The binder covers a mostly helical surface of a Sel1 repeat family protein from Pseudomonas. Nonpolar side chains make up much of this surface, with charged residues and exposed backbone groups among them. The starting design, a 69-residue minibinder, lays its second and third helices across it.

Target sequence: MPMRSVIILLALVANFAAAEATSSSAMELEAHIASSLSQGDEDGAGVSLAELKALACSGDPIAASRVGRMYLFGNGMLARDLDRARSFLSAAAMRGVPKSAADLVVTIISSSRALDDLREAAKWIKVAQFIDGPEATETTTELLRLAAGSMDLTVGYQAGARWIQNYRNKGGVNENRPCTSS

Starting binder sequence: MREEVEKAAEEFSKRLEATDDPEERAKIIQEVLQFALDLYQEERGAPSPEEEELFRDILKTFLEYFKDL

Predicted structure:
């Protein structure tokens, strides 16, 4: 077999294997983080976290959801960072990952800078109700209503309905990546 | 602590009840969520199967005080 053909074949196999393992790797990496922290292995947890963030940055929506939650809540390894949480959770929510739109609503309200942010939260609460069900999103829905008061959220709700219709027709395909390599 | 949440909820409830200004209400709920996130981070020391429920329980306590607002 010519050397050139073997090199091309090896490169193709490596690319396919990496792509096929991404979601499994996200769950395994999160389990390794938890196990390492429970054992006091901060270095091991740090390596697994860096790998999980790299996986999210490469477009894995499950990894994006999990990293986004870590930035929303903060943990012993990551300080809370609502801007980064919003970026990662947006990427996951656009792909229809469970709980991500609800977490995104909490993130948006918690970091709101203008009333237009509440209209964006209204979009994502409709998405969350569609993906997770109205019962699972009851608390978040009420928080948004309280935050908005008498403000008209119709534009946001309509944007959510348009997202849901597109999702039913085409699925949650989005090429947006949440990371910047600064 | 439950007692800390209830005390804060009473104070936030009074502020929320005192205003109809959309910007002020949004700021108050933003502060509620930041308080809940801070408390959740402080109480979440070790891994627990109930960890996800803690944040929801904090928020539900606030909502009980806000239910008539």
């Amino acid at each position: 077999m010519p050397m050139r053909s073997v090199i091309i074949l090896l490169a193709l196999v490596a690319n396919f294997a990496a792509a096929e393992a991404t979601s499994s790797s996200a769950m395994e990496l999160e389990a390794h983080i938890a196990s390492s922290l429970s054992q006091g292995d901060e270095d091991g947890a740090g390596v697994s976290l860096a790998e999980l963030k790299a996986l999210a940055c490469s477009g894995d929506p499950i990894a994006a959801s999990r990293v986004g939650r870590m930035y929303l809540f903060g943990n012993g390894m990551l300080a809370r960072d609502l801007d980064r949480a919003r970026s990662f959770l947006s990427a996951a929510a656009m792909r229809g990952v469970p709980k991500s739109a609800a977490d995104l609503v909490v993130t948006i309200i918690s970091s709101s800078r203008a009333l237009d942010d509440l209209r964006e939260a209204a979009k994502w609460i409709k998405v969350a109700q569609f993906i997770d069900g109205p019962e699972a999103t009851e608390t978040t829905t009420e928080l948004l209503r309280l935050a908005a008061g008498s403000m008209d959220l119709t534009v946001g709700y309509q944007a959510g309905a348009r997202w849901i219709q597109n999702y039913r027709n085409k699925g949650g395909v989005n090429e947006n990546r949440p990371c910047t390599s600064s | 602590m439950r007692e800390e949440v209830e005390k804060a909820a009473e104070e936030f409830s009074k502020r929320l009840e005192a205003t109809d200004d959309p910007e002020e209400r949004a700021k108050i709920i933003q502060e509620v969520l930041q308080f809940a996130l801070d408390l959740y981070q402080e109480e979440r020391g070790a891994p627990s199967p109930e960890e996800e429920e803690l944040f929801r329980d904090i928020l539900k306590t606030f909502l009980e005080y806000f239910k008539d607002l």

All structures here are modeled, so every effect on binding is a prediction rather than a measurement. Each variant mutates the baseline, the best binder so far, and is compared with it.

## Variant 1: positions 34 and 41

With Gln34→His and Gln41→Glu, the predicted affinity of the binder for the target rises. Both lie in helix 2. His34 keeps the glutamine's hydrogen bond to the backbone of target Ser110, while Glu41, like its predecessor, only grazes target Phe73 and Arg80. An acid near that arginine may help, but the contacts change too little to explain the gain. Both mutations enter the baseline.

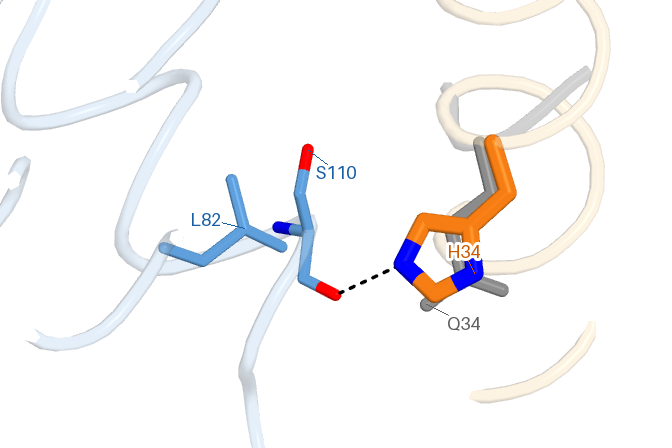
Gln34→His beside target Leu82 and Ser110, with the old side chain gray, the new one orange and target residues blue. Throughout, dashed lines are the polar contacts of just the one model drawn; the description keeps to bonds found in a majority of the models.

## Variant 2: positions 33 and 44

Introducing Leu33→Asp and Arg44→Lys sharply decreases predicted affinity. Leu33, in helix 2, rests against target Ile109, Ser110 and Leu143, which the shorter aspartate hardly reaches. In the following loop, Lys44 loses the arginine's hydrogen bond to the backbone of target Gly74. Placing a carboxylate in largely nonpolar surroundings is probably costly, though either mutation could contribute. The baseline stands.

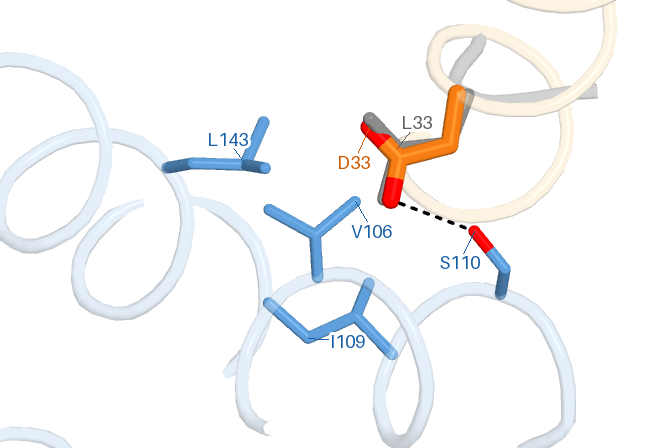
Leu33→Asp with target Val106, Ile109, Ser110 and Leu143.

## Variant 3: positions 40 and 55

The computed outcome for Tyr40→Phe and Phe55→Met, relative to the baseline, is a loss. Tyr40 in helix 2 and Phe55 in helix 3 both pack against target Phe73. Phe40 only brushes it, and Met55 keeps that contact but loses target Val106. The binder also shifts, and its Arg44 loses the backbone hydrogen bond. Looser packing around target Phe73 is a plausible cause, and neither mutation is kept.

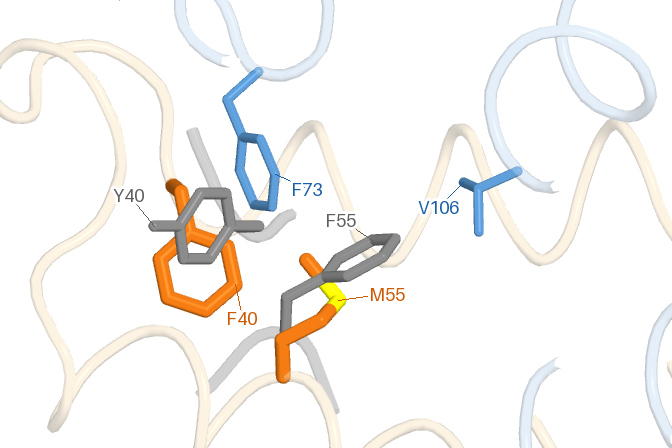
Phe55→Met and Tyr40→Phe with target Phe73 and Val106.

## Variant 4: positions 33 and 40

With Leu33→Asp and Tyr40→Ile, predicted affinity falls steeply. The binder cannot be placed reliably, so its new contacts are unknown. Aspartate again replaces a leucine facing target Ile109 and Leu143, and isoleucine removes a ring from beside target Phe73. Two large losses sharing Asp33 suggest that this position needs a nonpolar side chain. The variant is discarded.

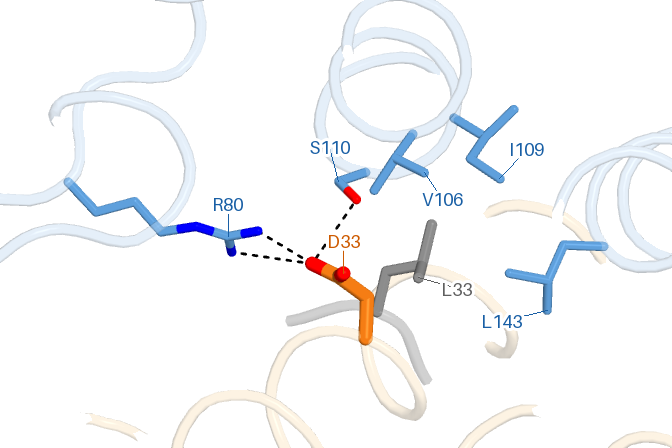
Leu33→Asp with target Arg80, Val106, Ile109, Ser110 and Leu143.

## Variant 5: positions 38 and 60

Introducing Asp38→Leu and Lys60→Asn greatly decreases the expected affinity, and the modeled binding position becomes uncertain. Asp38, in helix 2, forms a salt bridge with target Arg80 that leucine cannot make. Lys60, in helix 3, has only slight contact with target Thr139, so the missing charge pair is the likelier cause. The baseline is unchanged.

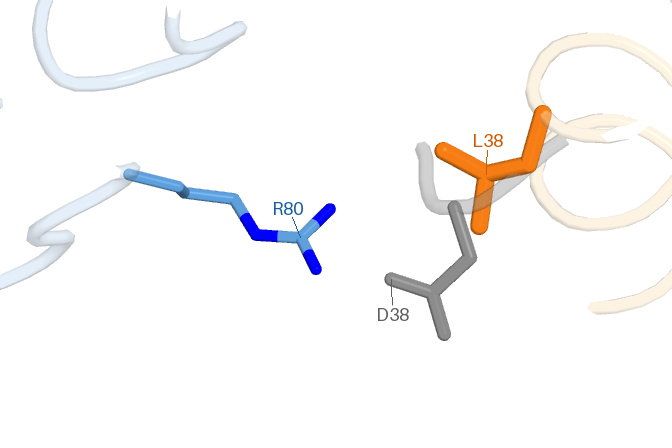
Asp38→Leu near target Arg80, with the variant laid onto the earlier design's pose.

## Variant 6: positions 41 and 66

For Glu41→Tyr and Phe66→Ile, the predicted outcome is a large loss. Tyr41 reaches target Gly74 and Asn75, but removes an acid from near target Arg80. Ile66, late in helix 3, still meets target Leu146, with a smaller, branched side chain that may fit less well than the ring. The contacts alone do not account for so large a drop. Both mutations are dropped.

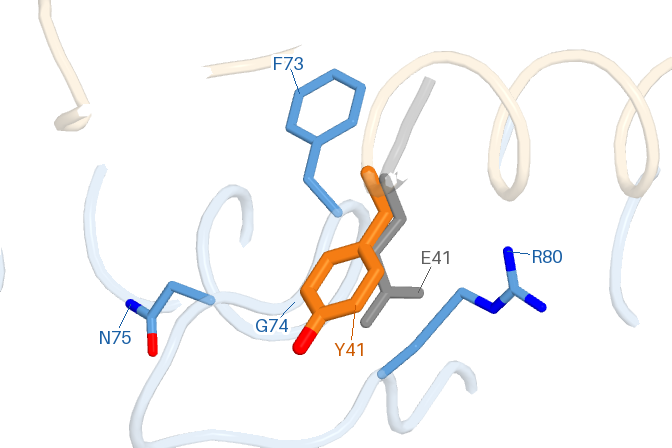
Glu41→Tyr with target Phe73, Gly74, Asn75 and Arg80.

## Variant 7: positions 23 and 47

With Glu23→Leu and Pro47→Ile, modeled affinity falls markedly, and no dependable arrangement of the complex emerges. In the baseline, Glu23 lies against target Leu115 near the start of helix 2, and Pro47 just reaches target Ala34. Proline restricts the backbone, so replacing it may loosen the loop between helices 2 and 3, though this is conjecture. The baseline stays.

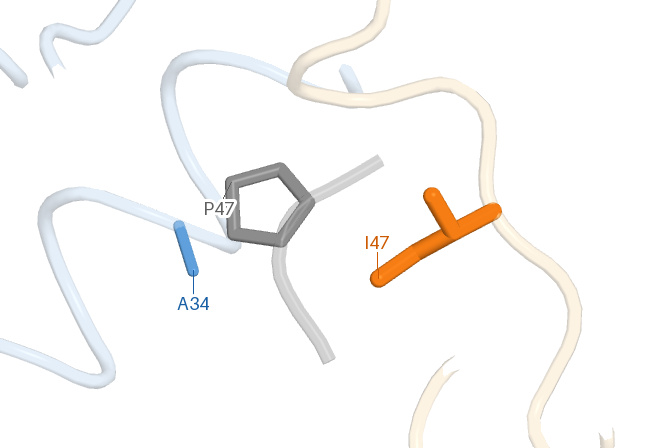
Pro47→Ile near target Ala34, with the variant laid onto the earlier design's pose.

## Variant 8: positions 40 and 52

Introducing Tyr40→Gln and Glu52→Ala leaves predicted affinity about the same. Gln40 still packs against target Phe73, so a ring appears unnecessary here. Ala52, in helix 3, gives up salt bridges to target Arg69 and Lys99 and contacts target Phe73 instead. Those charge pairs may be worth little, as is common in exposed sites, or the new packing may offset their loss. Neither mutation is adopted.

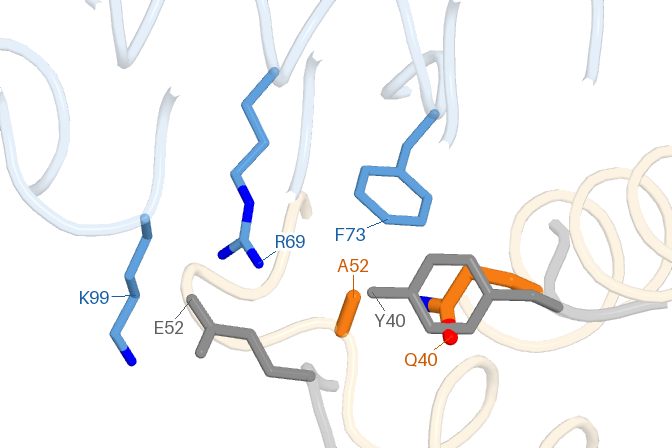
Glu52→Ala and Tyr40→Gln with target Arg69, Phe73 and Lys99.

## Variant 9: positions 37 and 69

The predicted result of Leu37→Lys and Leu69→Val is a severe loss, with no trustworthy placement of the binder. Leu37, in helix 2, nestles against target Leu72, Phe73 and Arg80. Lysine would bring positive charge into nonpolar packing and close to an arginine. This seems more damaging than shortening the terminal Leu69, which only skims target Arg145 and Leu146. The baseline is retained.

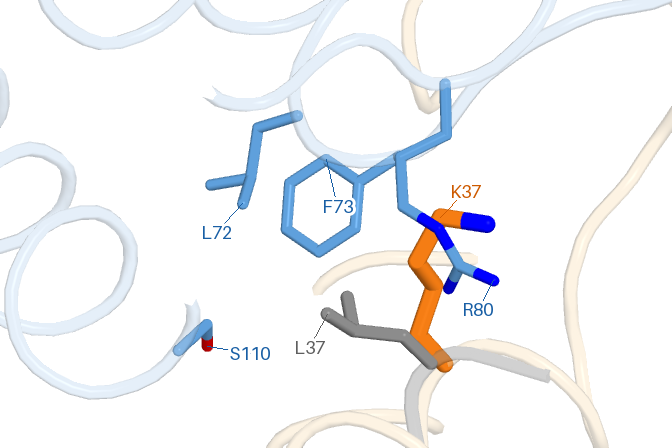
Leu37→Lys with target Leu72, Phe73, Arg80 and Ser110, the variant laid onto the earlier design's pose.

## Variant 10: positions 42 and 48

With Glu42→Lys and Ser48→Phe, predicted affinity rises. Position 42, in helix 2, has no stable target contact before or after. In the loop, however, Phe48 replaces an unengaged serine and packs against target Glu30, Ile33, Ala34, Leu37, Met70 and Asn75. Binder Glu50 now meets target Phe73 too, despite approaching the like charge of target Glu30. Covering this largely nonpolar patch plausibly explains the gain, although Phe48 is not tested alone. Both mutations join the baseline.

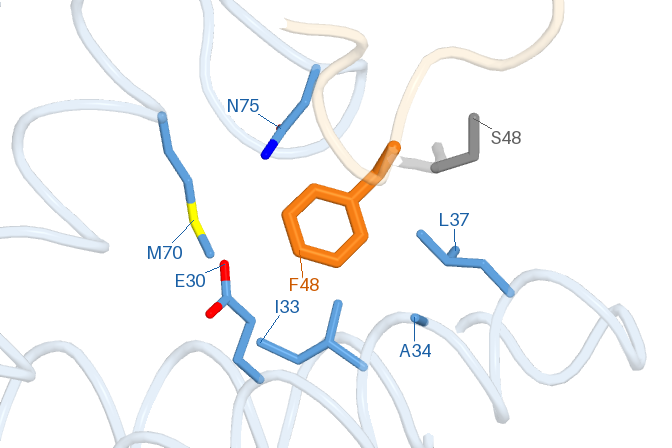
Ser48→Phe with target Glu30, Ile33, Ala34, Leu37, Met70 and Asn75, the old binder laid onto the new pose.

## Variant 11: positions 29 and 55

Introducing Ile29→Met and Phe55→His strongly decreases computed affinity. Met29, in helix 2, keeps the contacts with target Leu146 and Ala147. The more polar His55 stays on target Phe73 but loses target Val106, and binder Phe48 loses target Leu37. As with Met55, the missing valine contact suggests that phenylalanine fills this site better. The variant is set aside.

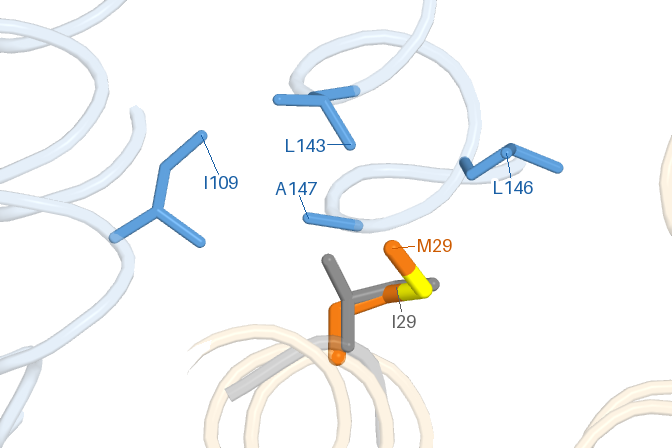
Ile29→Met with target Ile109, Leu143, Leu146 and Ala147.

## Variant 12: positions 22 and 29

Against the baseline, the predicted outcome for Pro22→Phe and Ile29→Val is essentially neutral. At the start of helix 2, Phe22 keeps the proline's contacts with target Leu115 and Met151 and adds target Ser150. The smaller Val29 still reaches target Leu146 and Ala147. Binder helix 3 gains some packing, while binder Ala26 loses its backbone hydrogen bond to target Ala147. These changes may cancel, and the baseline stands.

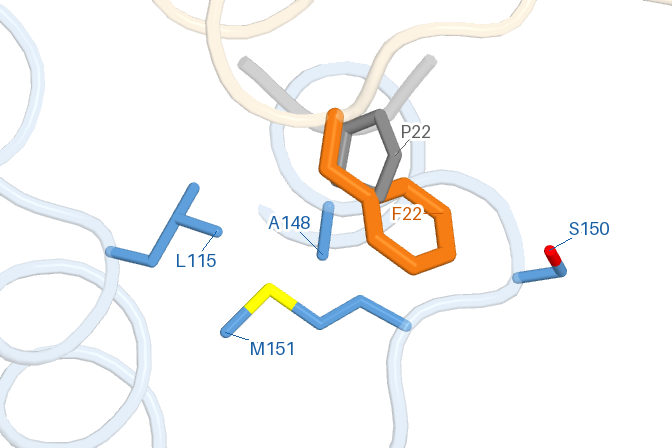
Pro22→Phe with target Leu115, Ala148, Ser150 and Met151.

## Variant 13: positions 22 and 41

With Pro22→Leu and Glu41→Leu, predicted affinity stays roughly where it was. Leu22 preserves the packing on target Leu115 and Met151, again suggesting tolerance for nonpolar replacements. Glu41 forms a salt bridge with target Arg80 in the current baseline, whereas Leu41 makes only glancing contacts. That bridge seems dispensable, perhaps because binder Asp38 pairs with the same arginine. Neither mutation is carried forward.

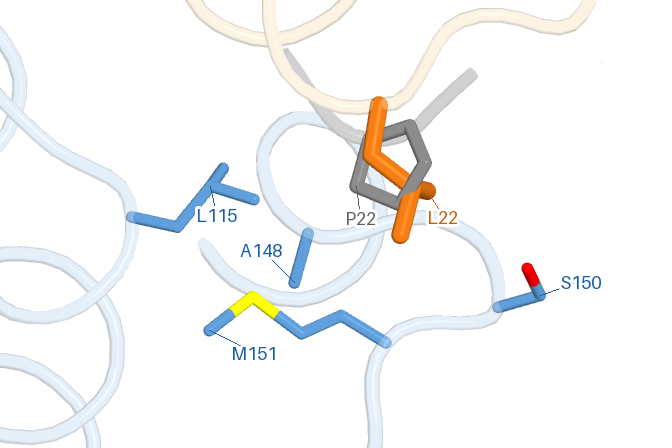
Pro22→Leu with target Leu115, Ala148, Ser150 and Met151.

## Variant 14: positions 30 and 50

Introducing Gln30→Ile and Glu50→Tyr decreases predicted affinity by a wide margin. Gln30, in helix 2, hydrogen-bonds to the backbone of target Ser110 and Ser112. Isoleucine lacks the necessary amide and leans on target Ile109, and the binder shifts. Tyr50 keeps the loop's packing on target Arg69 and Phe73 and removes the like-charge approach to target Glu30. Any such relief is probably outweighed by the lost hydrogen bonds. The baseline is kept.

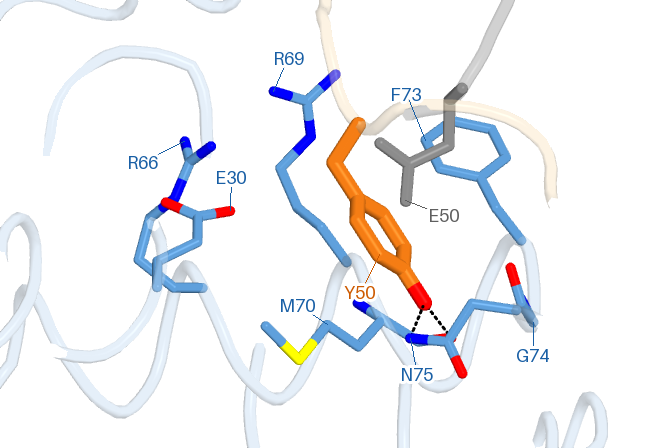
Glu50→Tyr with target Glu30, Arg69, Phe73 and neighboring residues.

## Variant 15: positions 52 and 66

The modeled outcome for Glu52→Gln and Phe66→Asp is a large loss. Gln52 forfeits the salt bridges to target Arg69 and Lys99 and finds no lasting contact. Asp66 remains against target Leu146, putting a charge where a nonpolar ring was. Since the Ala52 variant tolerates losing those bridges, Asp66 is the stronger suspect, though Gln52 also lacks the alanine's new packing. Both are discarded.

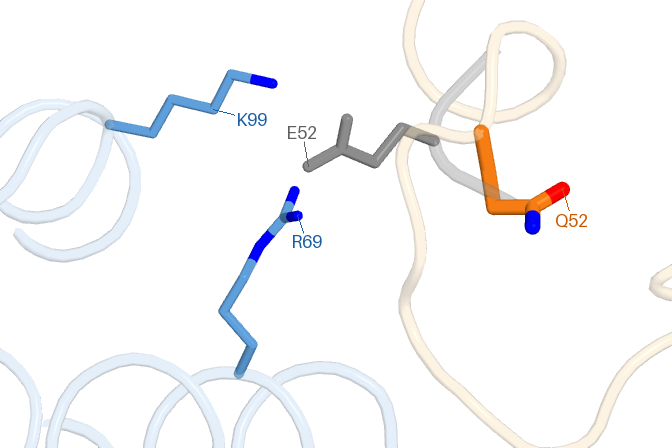
Glu52→Gln with target Arg69 and Lys99.

## Variant 16: positions 20 and 66

With Asp20→Asn and Phe66→Tyr, the expected affinity falls. Position 20, in the loop before helix 2, makes no persistent target contact in either form. Tyr66 still packs on target Leu146, but binder Arg25 and Ala26 lose contacts with target Gly149 and Ala147, respectively. The added hydroxyl may suit this nonpolar site poorly, consistent with a preference for phenylalanine. The baseline stays.

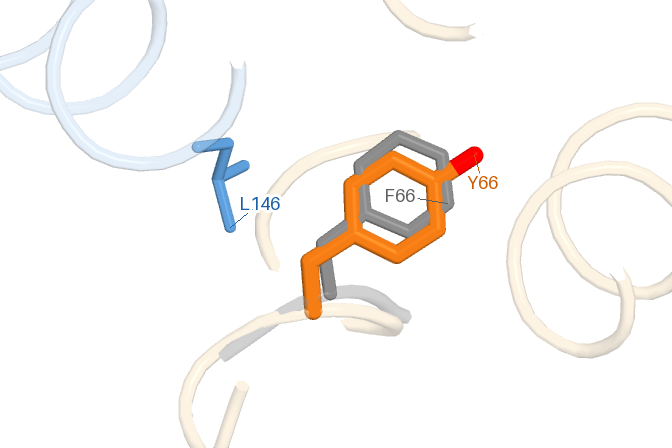
Phe66→Tyr against target Leu146.

## Variant 17: positions 26 and 60

Introducing Ala26→Phe and Lys60→His decreases predicted affinity. Ala26 sits close enough to target Ala147 for a hydrogen bond between backbones. Phe26 instead packs on target Ser112, Leu115 and Leu118, while His60, like the lysine, scarcely meets target Thr139. The bulky ring may disturb the close fit of helix 2, since binder Arg25 also loses target Gly149. Neither mutation is kept.

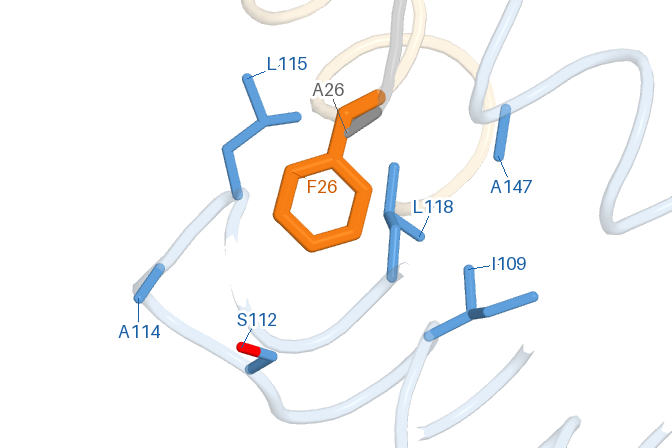
Ala26→Phe with target Ser112, Leu115, Leu118, Ala147 and neighboring residues.

## The resulting design and the target's preferences

The best design is variant 10, which carries Gln34→His, Gln41→Glu, Glu42→Lys and Ser48→Phe. It is predicted to bind far better than the starting design, and its interface is modeled with confidence.

Final binder sequence: MREEVEKAAEEFSKRLEATDDPEERAKIIQEVLHFALDLYEKERGAPFPEEEELFRDILKTFLEYFKDL

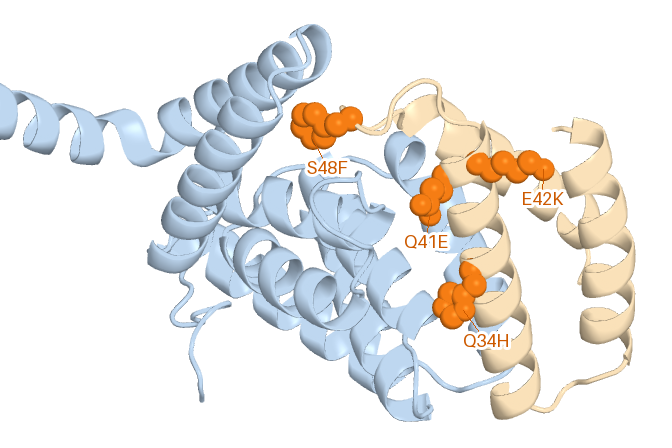
The final complex, with the target pale blue, the binder pale orange and side chains that differ from the start as orange spheres.

Because mutations come in pairs, preferences at single positions remain inferences. The predictions favor a nonpolar binder core: Leu33 against target Ile109 and Leu143, Leu37 against target Leu72 and Phe73, Phe55 across target Phe73 and Val106, and Phe66 on target Leu146. Binder Leu59 and Leu63 add packing on target Thr139 and Leu143 but are untested. A large nonpolar side chain at binder position 48 appears to extend the interface usefully onto target Ile33, Leu37 and Met70.

Among polar contacts, the predictions favor binder Gln30 and His34 bonding to the target backbone around Ser110, Asp38 paired with target Arg80, and possibly Arg44 reaching target Gly74. Binder positions 22, 29, 40, 41 and 52 each accept some substitution with little predicted change. The models argue against charge at binder positions 33, 37 and 66, replacement of either core phenylalanine, bulk at position 26 and, more tentatively, loss of the loop's Pro47.